# Designing a minibinder against DNA gyrase subunit B

The target was bacterial DNA gyrase subunit B, represented by a sequence that may cover only one domain.

Target sequence: MKPLLFVITLVFAYPSYAIDFEKYKYVIITENECENIVSAIEKFEMLREYENLKAPNKQHNKCGIRYDGKLGCISITESSEALEENISFFENDPKWNSIATAMWNDCGVEYFGFERESISFE

The site was a helical surface mixing nonpolar and charged side chains, and the binder was a 70-residue minibinder.

Starting design: SPFSEDELIEIVEFIKEEMGLSDEEAEQLLEIAREAAAAMPDSNGEDEGALEVAMQRYLREQMAEIRAAQ

Here is the predicted structure of the unmutated complex.
């Protein structure tokens, strides 16, 4: 008779502070020429702090420096509808526009271009 | 002041949730926010977004100092 030994392996999952991709399924990726990219990223951080307070839908945003020296940004929301609601909320907000305009001026533009990629995880 | 009372309450409630403040800590922080806002000149509309972010950062710093002193 062979004894059947059942080994129960307890897997302790650490609490994750990472983005929950089961919930956050819509990604926008942008790139823009940016003359004063370090200052622009500082203003992006202000913009993100403002948006975290005000946005109707939570978003996970980050900007950095691309390999080609352009400003690269990602935005992750629950859906394209959640993102569009946030955009509509901010587009006429004077406080949001004061920060955004300062960031765009650092990049030497009046407005960021519309070139973007989108990825849906559904 | 560039801040209405409702705006100060909104900022403090956000920080309350973010930092896990007690009701007493949030009330203390709201008083600090009122005092800081009252000391500011009326805004002409410029840089108001940056002022709001500066207020958020200031209030987080003040709460951290209060907790460190306890």
């Amino acid at each position: 008779m062979k004894p059947l030994l059942f080994v129960i392996t307890l897997v302790f999952a650490y609490p994750s502070y990472a983005i929950d991709f089961e919930k956050y399924k819509y990604v926008i990726i942008t790139e823009n020429e940016c003359e004063n990219i370090v200052s622009a990223i500082e203003k992006f951080e202000m913009l993100r702090e403002y948006e975290n307070l005000k946005a109707p839908n939570k978003q996970h945003n980050k900007c950095g420096i691309r390999y080609d020296g352009k400003l690269g940004c990602i935005s992750i929301t629950e859906s394209s509808e959640a993102l569009e609601e946030n955009i509509s909320f901010f587009e006429n907000d004077p406080k949001w526009n004061s920060i955004a305009t300062a960031m765009w001026n650092d990049c030497g533009v009046e407005y960021f271009g519309f070139e973007r990629e989108s990825i849906s995880f559904e | 002041s560039p801040f209405s009372e409702d705006e100060l309450i909104e900022i403090v409630e956000f920080i309350k949730e973010e930092m896990g403040l007690s009701d007493e800590e949030a009330e203390q922080l709201l008083e600090i926010a009122r005092e800081a806002a009252a000391a500011m000149p009326d805004s002409n509309g410029e840089d108001e977004g940056a002022l709001e972010v500066a207020m958020q950062r200031y209030l987080r710093e003040q709460m951290a100092e209060i907790r460190a002193a306890q």

Initially, the binder's helix 3 lay against target M46, E49, Y50, L53 and S98, while helix 1 met target N52, L53 and K54. Binder glutamates formed salt bridges with target K54 and K95. All structures and binding outcomes described here were computed rather than measured.

## 1. E46D and E48D

The E46D/E48D variant was predicted to have much lower affinity than the starting design, which remained the running best. Both substitutions shortened acidic side chains in a binder loop. E46 had made no consistent target contact, whereas E48 had rested against target K95. The variant could not be placed reliably on the target, and neither substitution could be blamed individually.

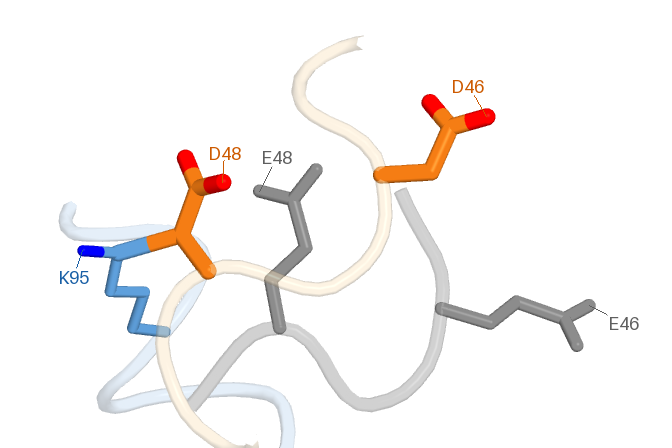
Binder E48D and E46D with target K95, showing old side chains in gray, new ones in orange and the target residue in blue. These views use one predicted model apiece and draw its polar contacts as dashes; the text goes by what most predictions agree on, which may be fewer bonds.

## 2. E7H and R57Y

Against the running best, the computed outcome of E7H with R57Y was strongly negative for binding. Binder E7, in helix 1, had formed a salt bridge with target K95, and binder R57, in helix 3, another with target E49. No dependable complex emerged. Losing complementary charges was a plausible cause, although the two effects were not separated.

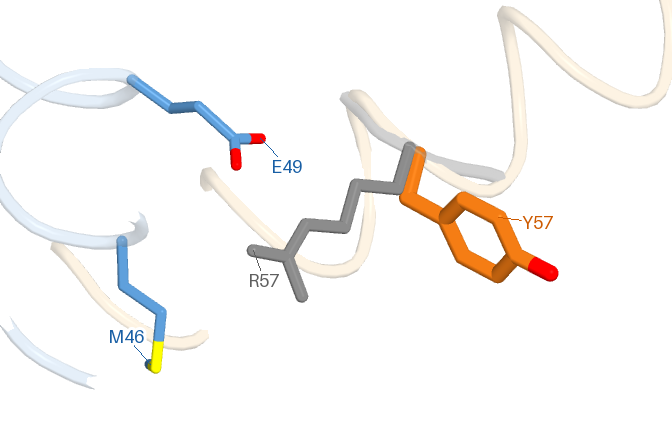
Binder R57Y laid onto the earlier design's pose, with target M46 and E49.

## 3. F14N

With F14N, predicted binding was roughly preserved, and the running best stayed unchanged. In helix 1, the binder's phenylalanine had lain against target N52 and L53, while the smaller, polar asparagine reached only L53. Elsewhere, binder E52 gained packing against target K95, and binder E10 lost its packing against target K54. The aromatic ring appeared dispensable.

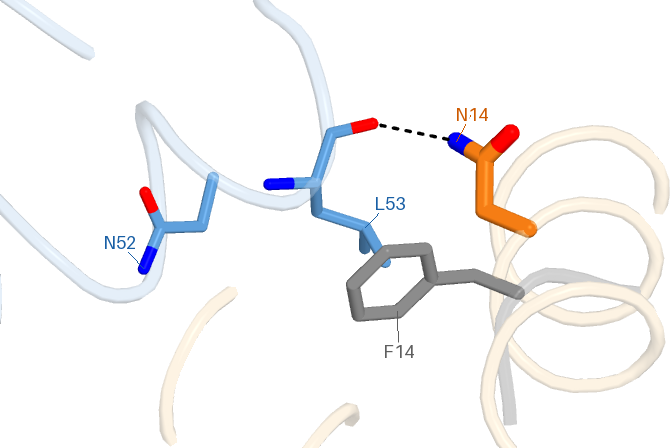
Binder F14N beside target N52 and L53.

## 4. E7D and F14V

The candidate carrying E7D and F14V was predicted to bind far more weakly than the running best. Aspartate kept the charge that had paired with target K95 but shortened its reach. Valine replaced the ring beside target N52 and L53 with a branched side chain less suited to a helix. Either might have mattered, but the binding arrangement was too uncertain to tell.

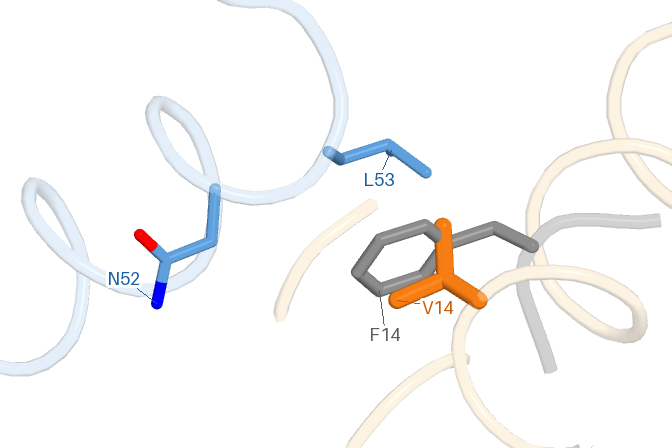
Binder F14V beside target N52 and L53.

## 5. Q56E

As a result of Q56E, much of the predicted affinity was lost. Binder Q56, in helix 3, had rested against target L53, and the variant had no trustworthy placement. Glutamate is nearly the same size as glutamine, which suggested a charge effect, perhaps repulsion from nearby target E49.

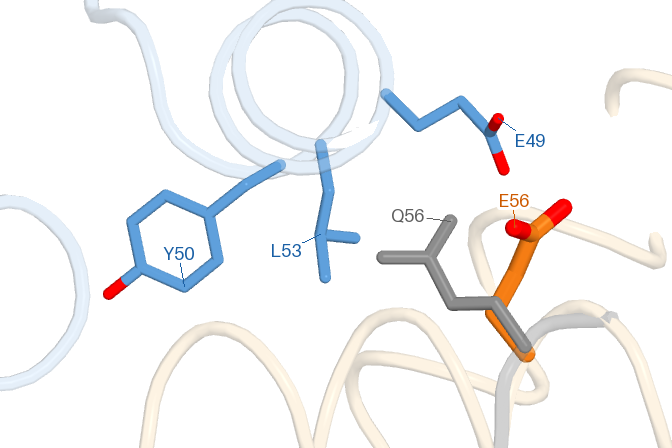
Binder Q56E laid onto the earlier design's pose, with target E49, Y50 and L53.

## 6. E7R and E48D

With E7R and E48D, modelled binding deteriorated sharply versus the running best. Both original binder glutamates had contacted target K95, E7 through a salt bridge and E48 through packing. Arginine could have repelled that lysine, and the shorter loop aspartate could have offered it less surface. Without a reliable complex, neither explanation could be confirmed.

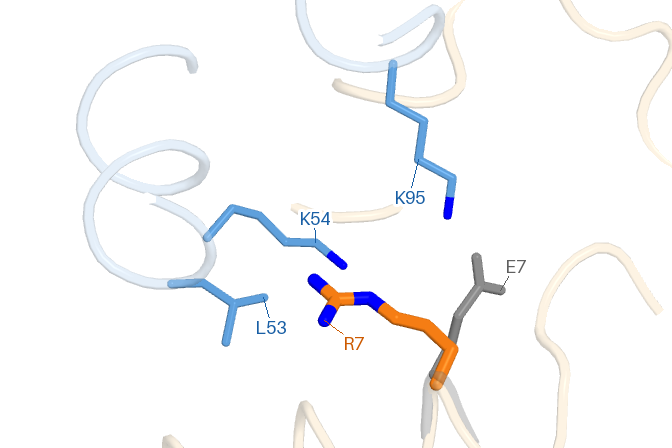
Binder E7R laid onto the earlier design's pose, with target L53, K54 and K95.

## 7. E7D and E10M

The E7D/E10M pair was a strongly affinity-reducing change in the prediction. Binder E10, in helix 1, had lain along target K54 and formed a salt bridge with it, which neutral methionine cannot do. E7D also shortened a partner of target K95. Poorer pairing with these lysines was a possible cause, though the new contacts could not be established.

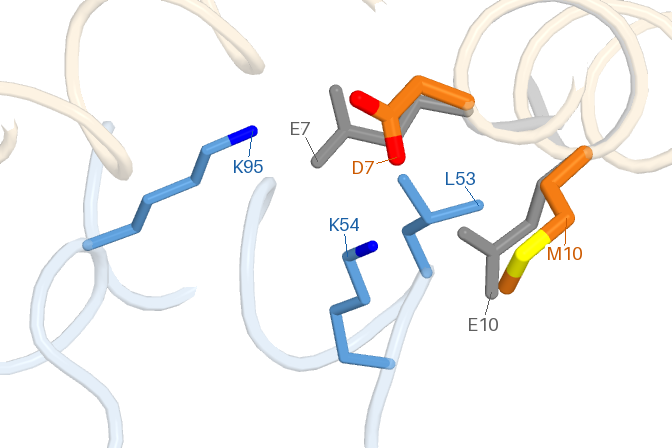
Binder E10M and E7D laid onto the earlier design's pose, with target L53, K54 and K95.

## 8. E48M

Computed against the running best, E48M was strongly negative for binding. It replaced the binder's loop glutamate beside target K95 with an uncharged side chain, and no convincing docked arrangement resulted. Negative charge may have helped near the lysine, even though the original contact was packing rather than a salt bridge.

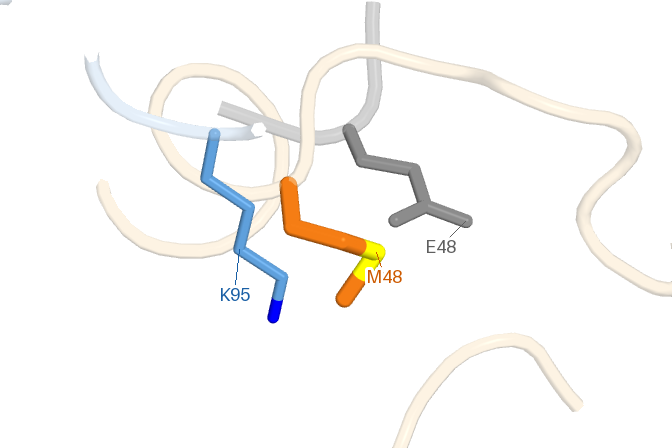
Binder E48M laid onto the earlier design's pose, with target K95.

## 9. I11V

In the I11V mutant, predicted binding was essentially preserved. Binder I11, in helix 1, only grazed target L53, and valine did the same. Trimming a carbon from such a marginal contact apparently mattered little, and the starting design remained the running best.

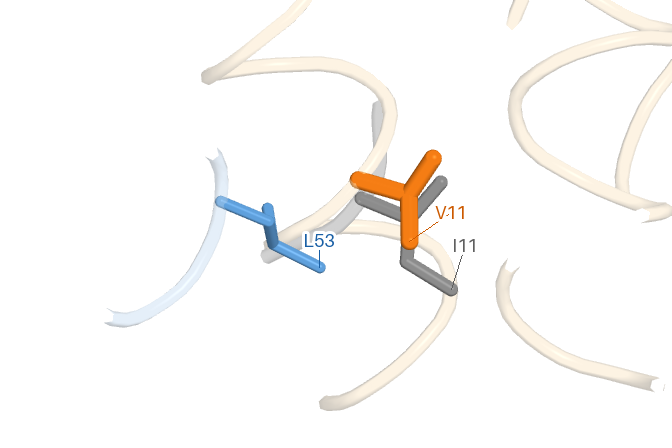
Binder I11V beside target L53.

## 10. G49N

The G49N candidate was expected to bind much more weakly than the running best. Binder G49, in helix 3, had made a backbone hydrogen bond to target S98. Having no side chain, glycine allows a very close approach, which asparagine probably obstructed. The variant's position on the target was left uncertain.

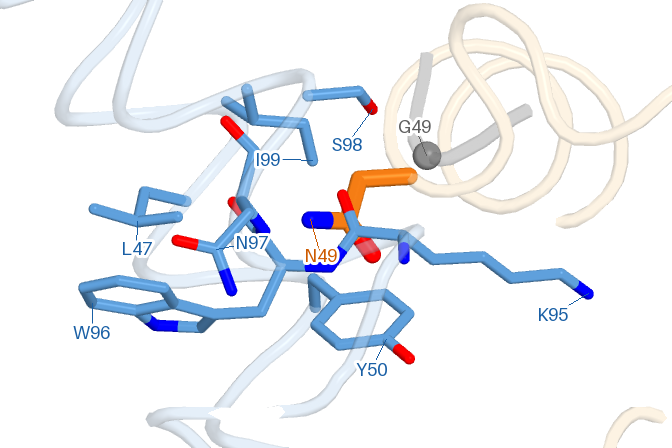
Binder G49N laid onto the earlier design's pose, with target residues including Y50, K95, S98 and I99.

## 11. A50F

As a result of A50F, a large amount of predicted affinity was gained. In helix 3, the binder's alanine had only brushed target M46, S98 and I99. Phenylalanine settled against target M46, I99 and A102, apparently covering a hydrophobic patch that a methyl group could hardly reach. Binder E10 and I11 also gained packing against target L53. This candidate became the running best, and F50 was carried forward.

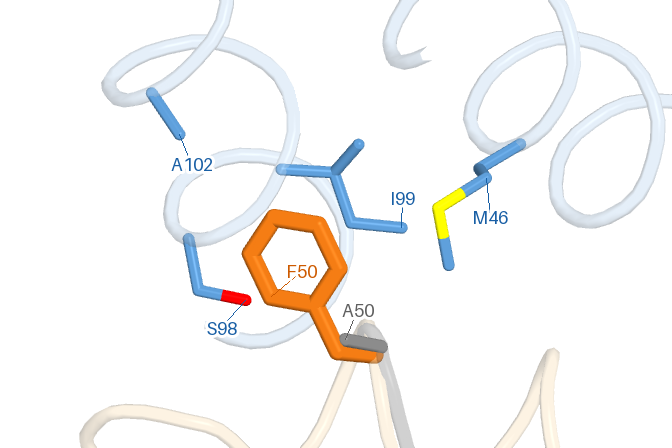
Binder A50F with target M46, S98, I99 and A102.

## 12. E7S

With E7S, modelled binding held steady versus the running best. Serine gave up the salt bridge to target K95 and made no lasting contact of its own. Binder Q56 gained a hydrogen bond to the backbone of target E49, while binder I11 lost its packing against target L53. The bridge therefore seemed dispensable, at least with F50 present. E7S was not retained.

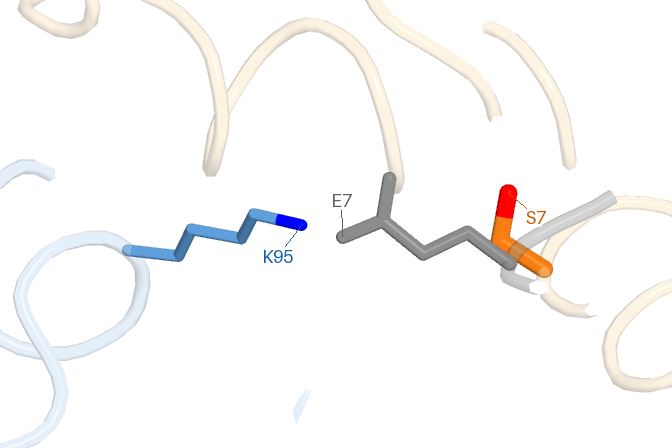
Binder E7S with target K95.

## 13. E48D

On its own, E48D was predicted to be an affinity-enhancing change, and it joined F50 in the running best. The binder's glutamate had rested against target K95, whereas aspartate only skimmed target K95 and S98. Neighbouring binder D47 gained packing against target P94, suggesting that the loop sat differently while keeping its charge.

Candidates 1 and 6 had also contained E48D. Their losses might have come from the accompanying substitutions, or E48D might help only when F50 is present.

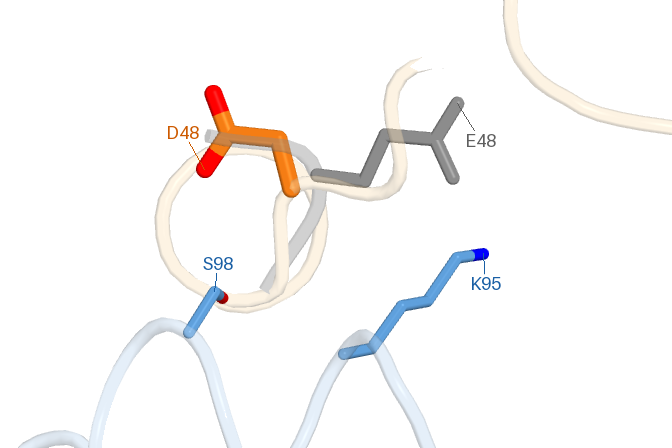
Binder E48D with target K95 and S98.

## 14. I11G and F50H

The computed outcome of I11G with F50H was strongly negative for binding relative to the running best. Binder F50 had been contacting target K43, M46, I99 and A102, but the smaller, more polar histidine kept only M46 and I99. Binder position 11 stayed in marginal contact with target L53. Poorer coverage of the hydrophobic patch was a likely contributor, although glycine could also have destabilized helix 1.

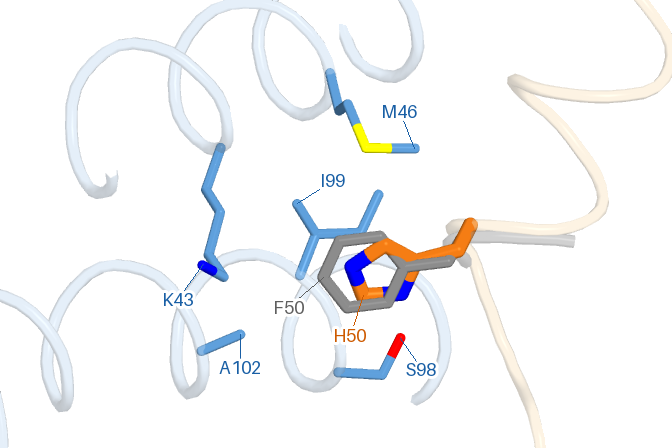
Binder F50H with target K43, M46, S98, I99 and A102.

## 15. G49D

In the G49D mutant, predicted binding was greatly diminished relative to the running best. As with asparagine, replacing the binder glycine that hydrogen-bonded to target S98 left no reliable complex. Neutral and acidic side chains had now fared similarly, pointing to a lack of room that the presence of F50 did not overcome.

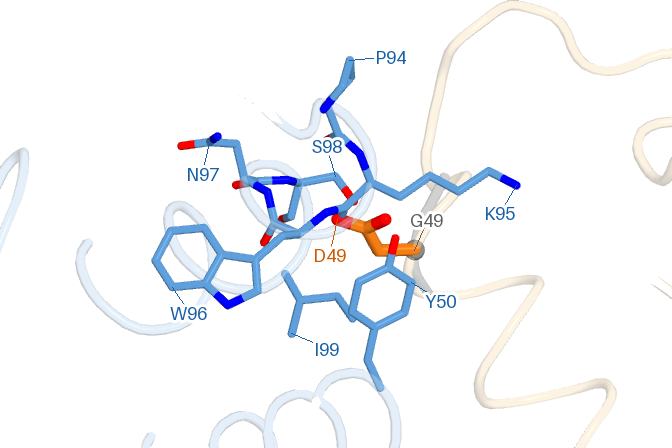
Binder G49D laid onto the earlier design's pose, with target residues including Y50, P94, K95 and S98.

## 16. F14H and E52T

With F14H and E52T, predicted binding improved over the running best, and both substitutions were kept. Binder H14 retained the phenylalanine's contacts with target N52 and L53. In helix 3, binder T52 stayed against target Y50 but lacked the glutamate's salt bridges to target K54 and K95. These contacts did not explain the gain, and neither substitution was tested alone.

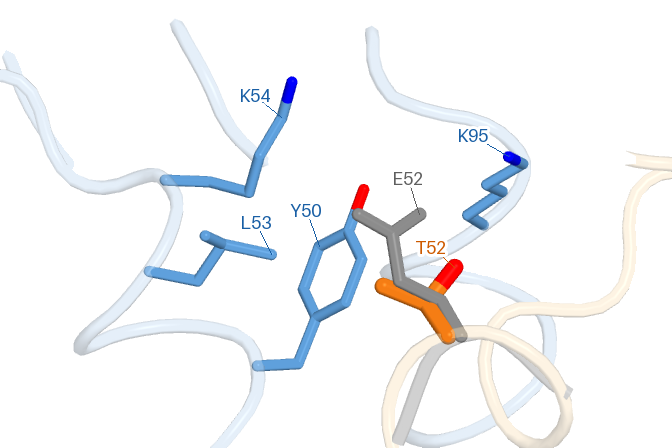
Binder E52T with target Y50, L53, K54 and K95.

## The final design

The best design overall carried F14H, E48D, A50F and E52T. It was predicted to bind far better than the starting design, and its interface was modelled with confidence.

Final sequence: SPFSEDELIEIVEHIKEEMGLSDEEAEQLLEIAREAAAAMPDSNGEDDGFLTVAMQRYLREQMAEIRAAQ

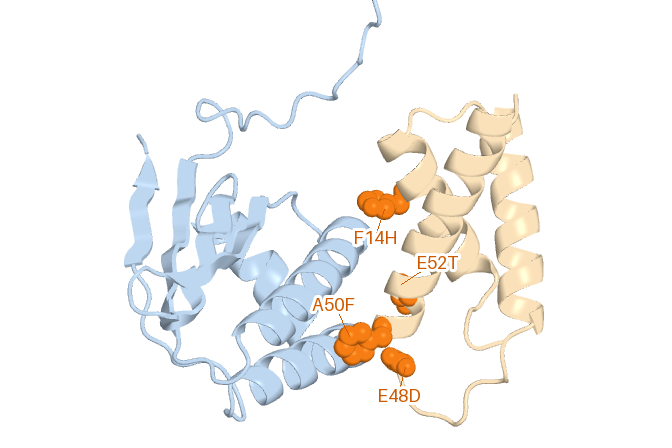
The whole final complex, with the target in pale blue, the binder in pale orange and side chains that differ from the start as orange spheres.

## What this target wanted from a binder

The predictions most clearly favored glycine at binder position 49, with its backbone bonded to target S98, next to a large hydrophobic side chain at position 50. Phenylalanine there covered target M46, I99 and A102 and reached K43.

Further along helix 3, binder T52 met target Y50, and binder V53 lay against target M46, E49 and Y50. Target E49 accepted a backbone hydrogen bond from neutral binder Q56 and formed salt bridges with binder R57 and R60. Support for a nonpolar residue at binder position 53 and positive charge at 60 came from the structures alone, since neither was varied.

In the binder's loop, aspartate was favored at position 48 once F50 was present. In helix 1, E7 and E10 remained paired with target K95 and K54, though serine was tolerated at 7 alongside F50. Binder position 11 accepted valine, and position 14 accepted asparagine or, together with T52, histidine.

The predictions argued against adding a side chain at binder position 49, a negative charge at 56 or methionine at 48. They also suggested caution with F50H, R57Y and E10M, although each was tested only alongside another substitution.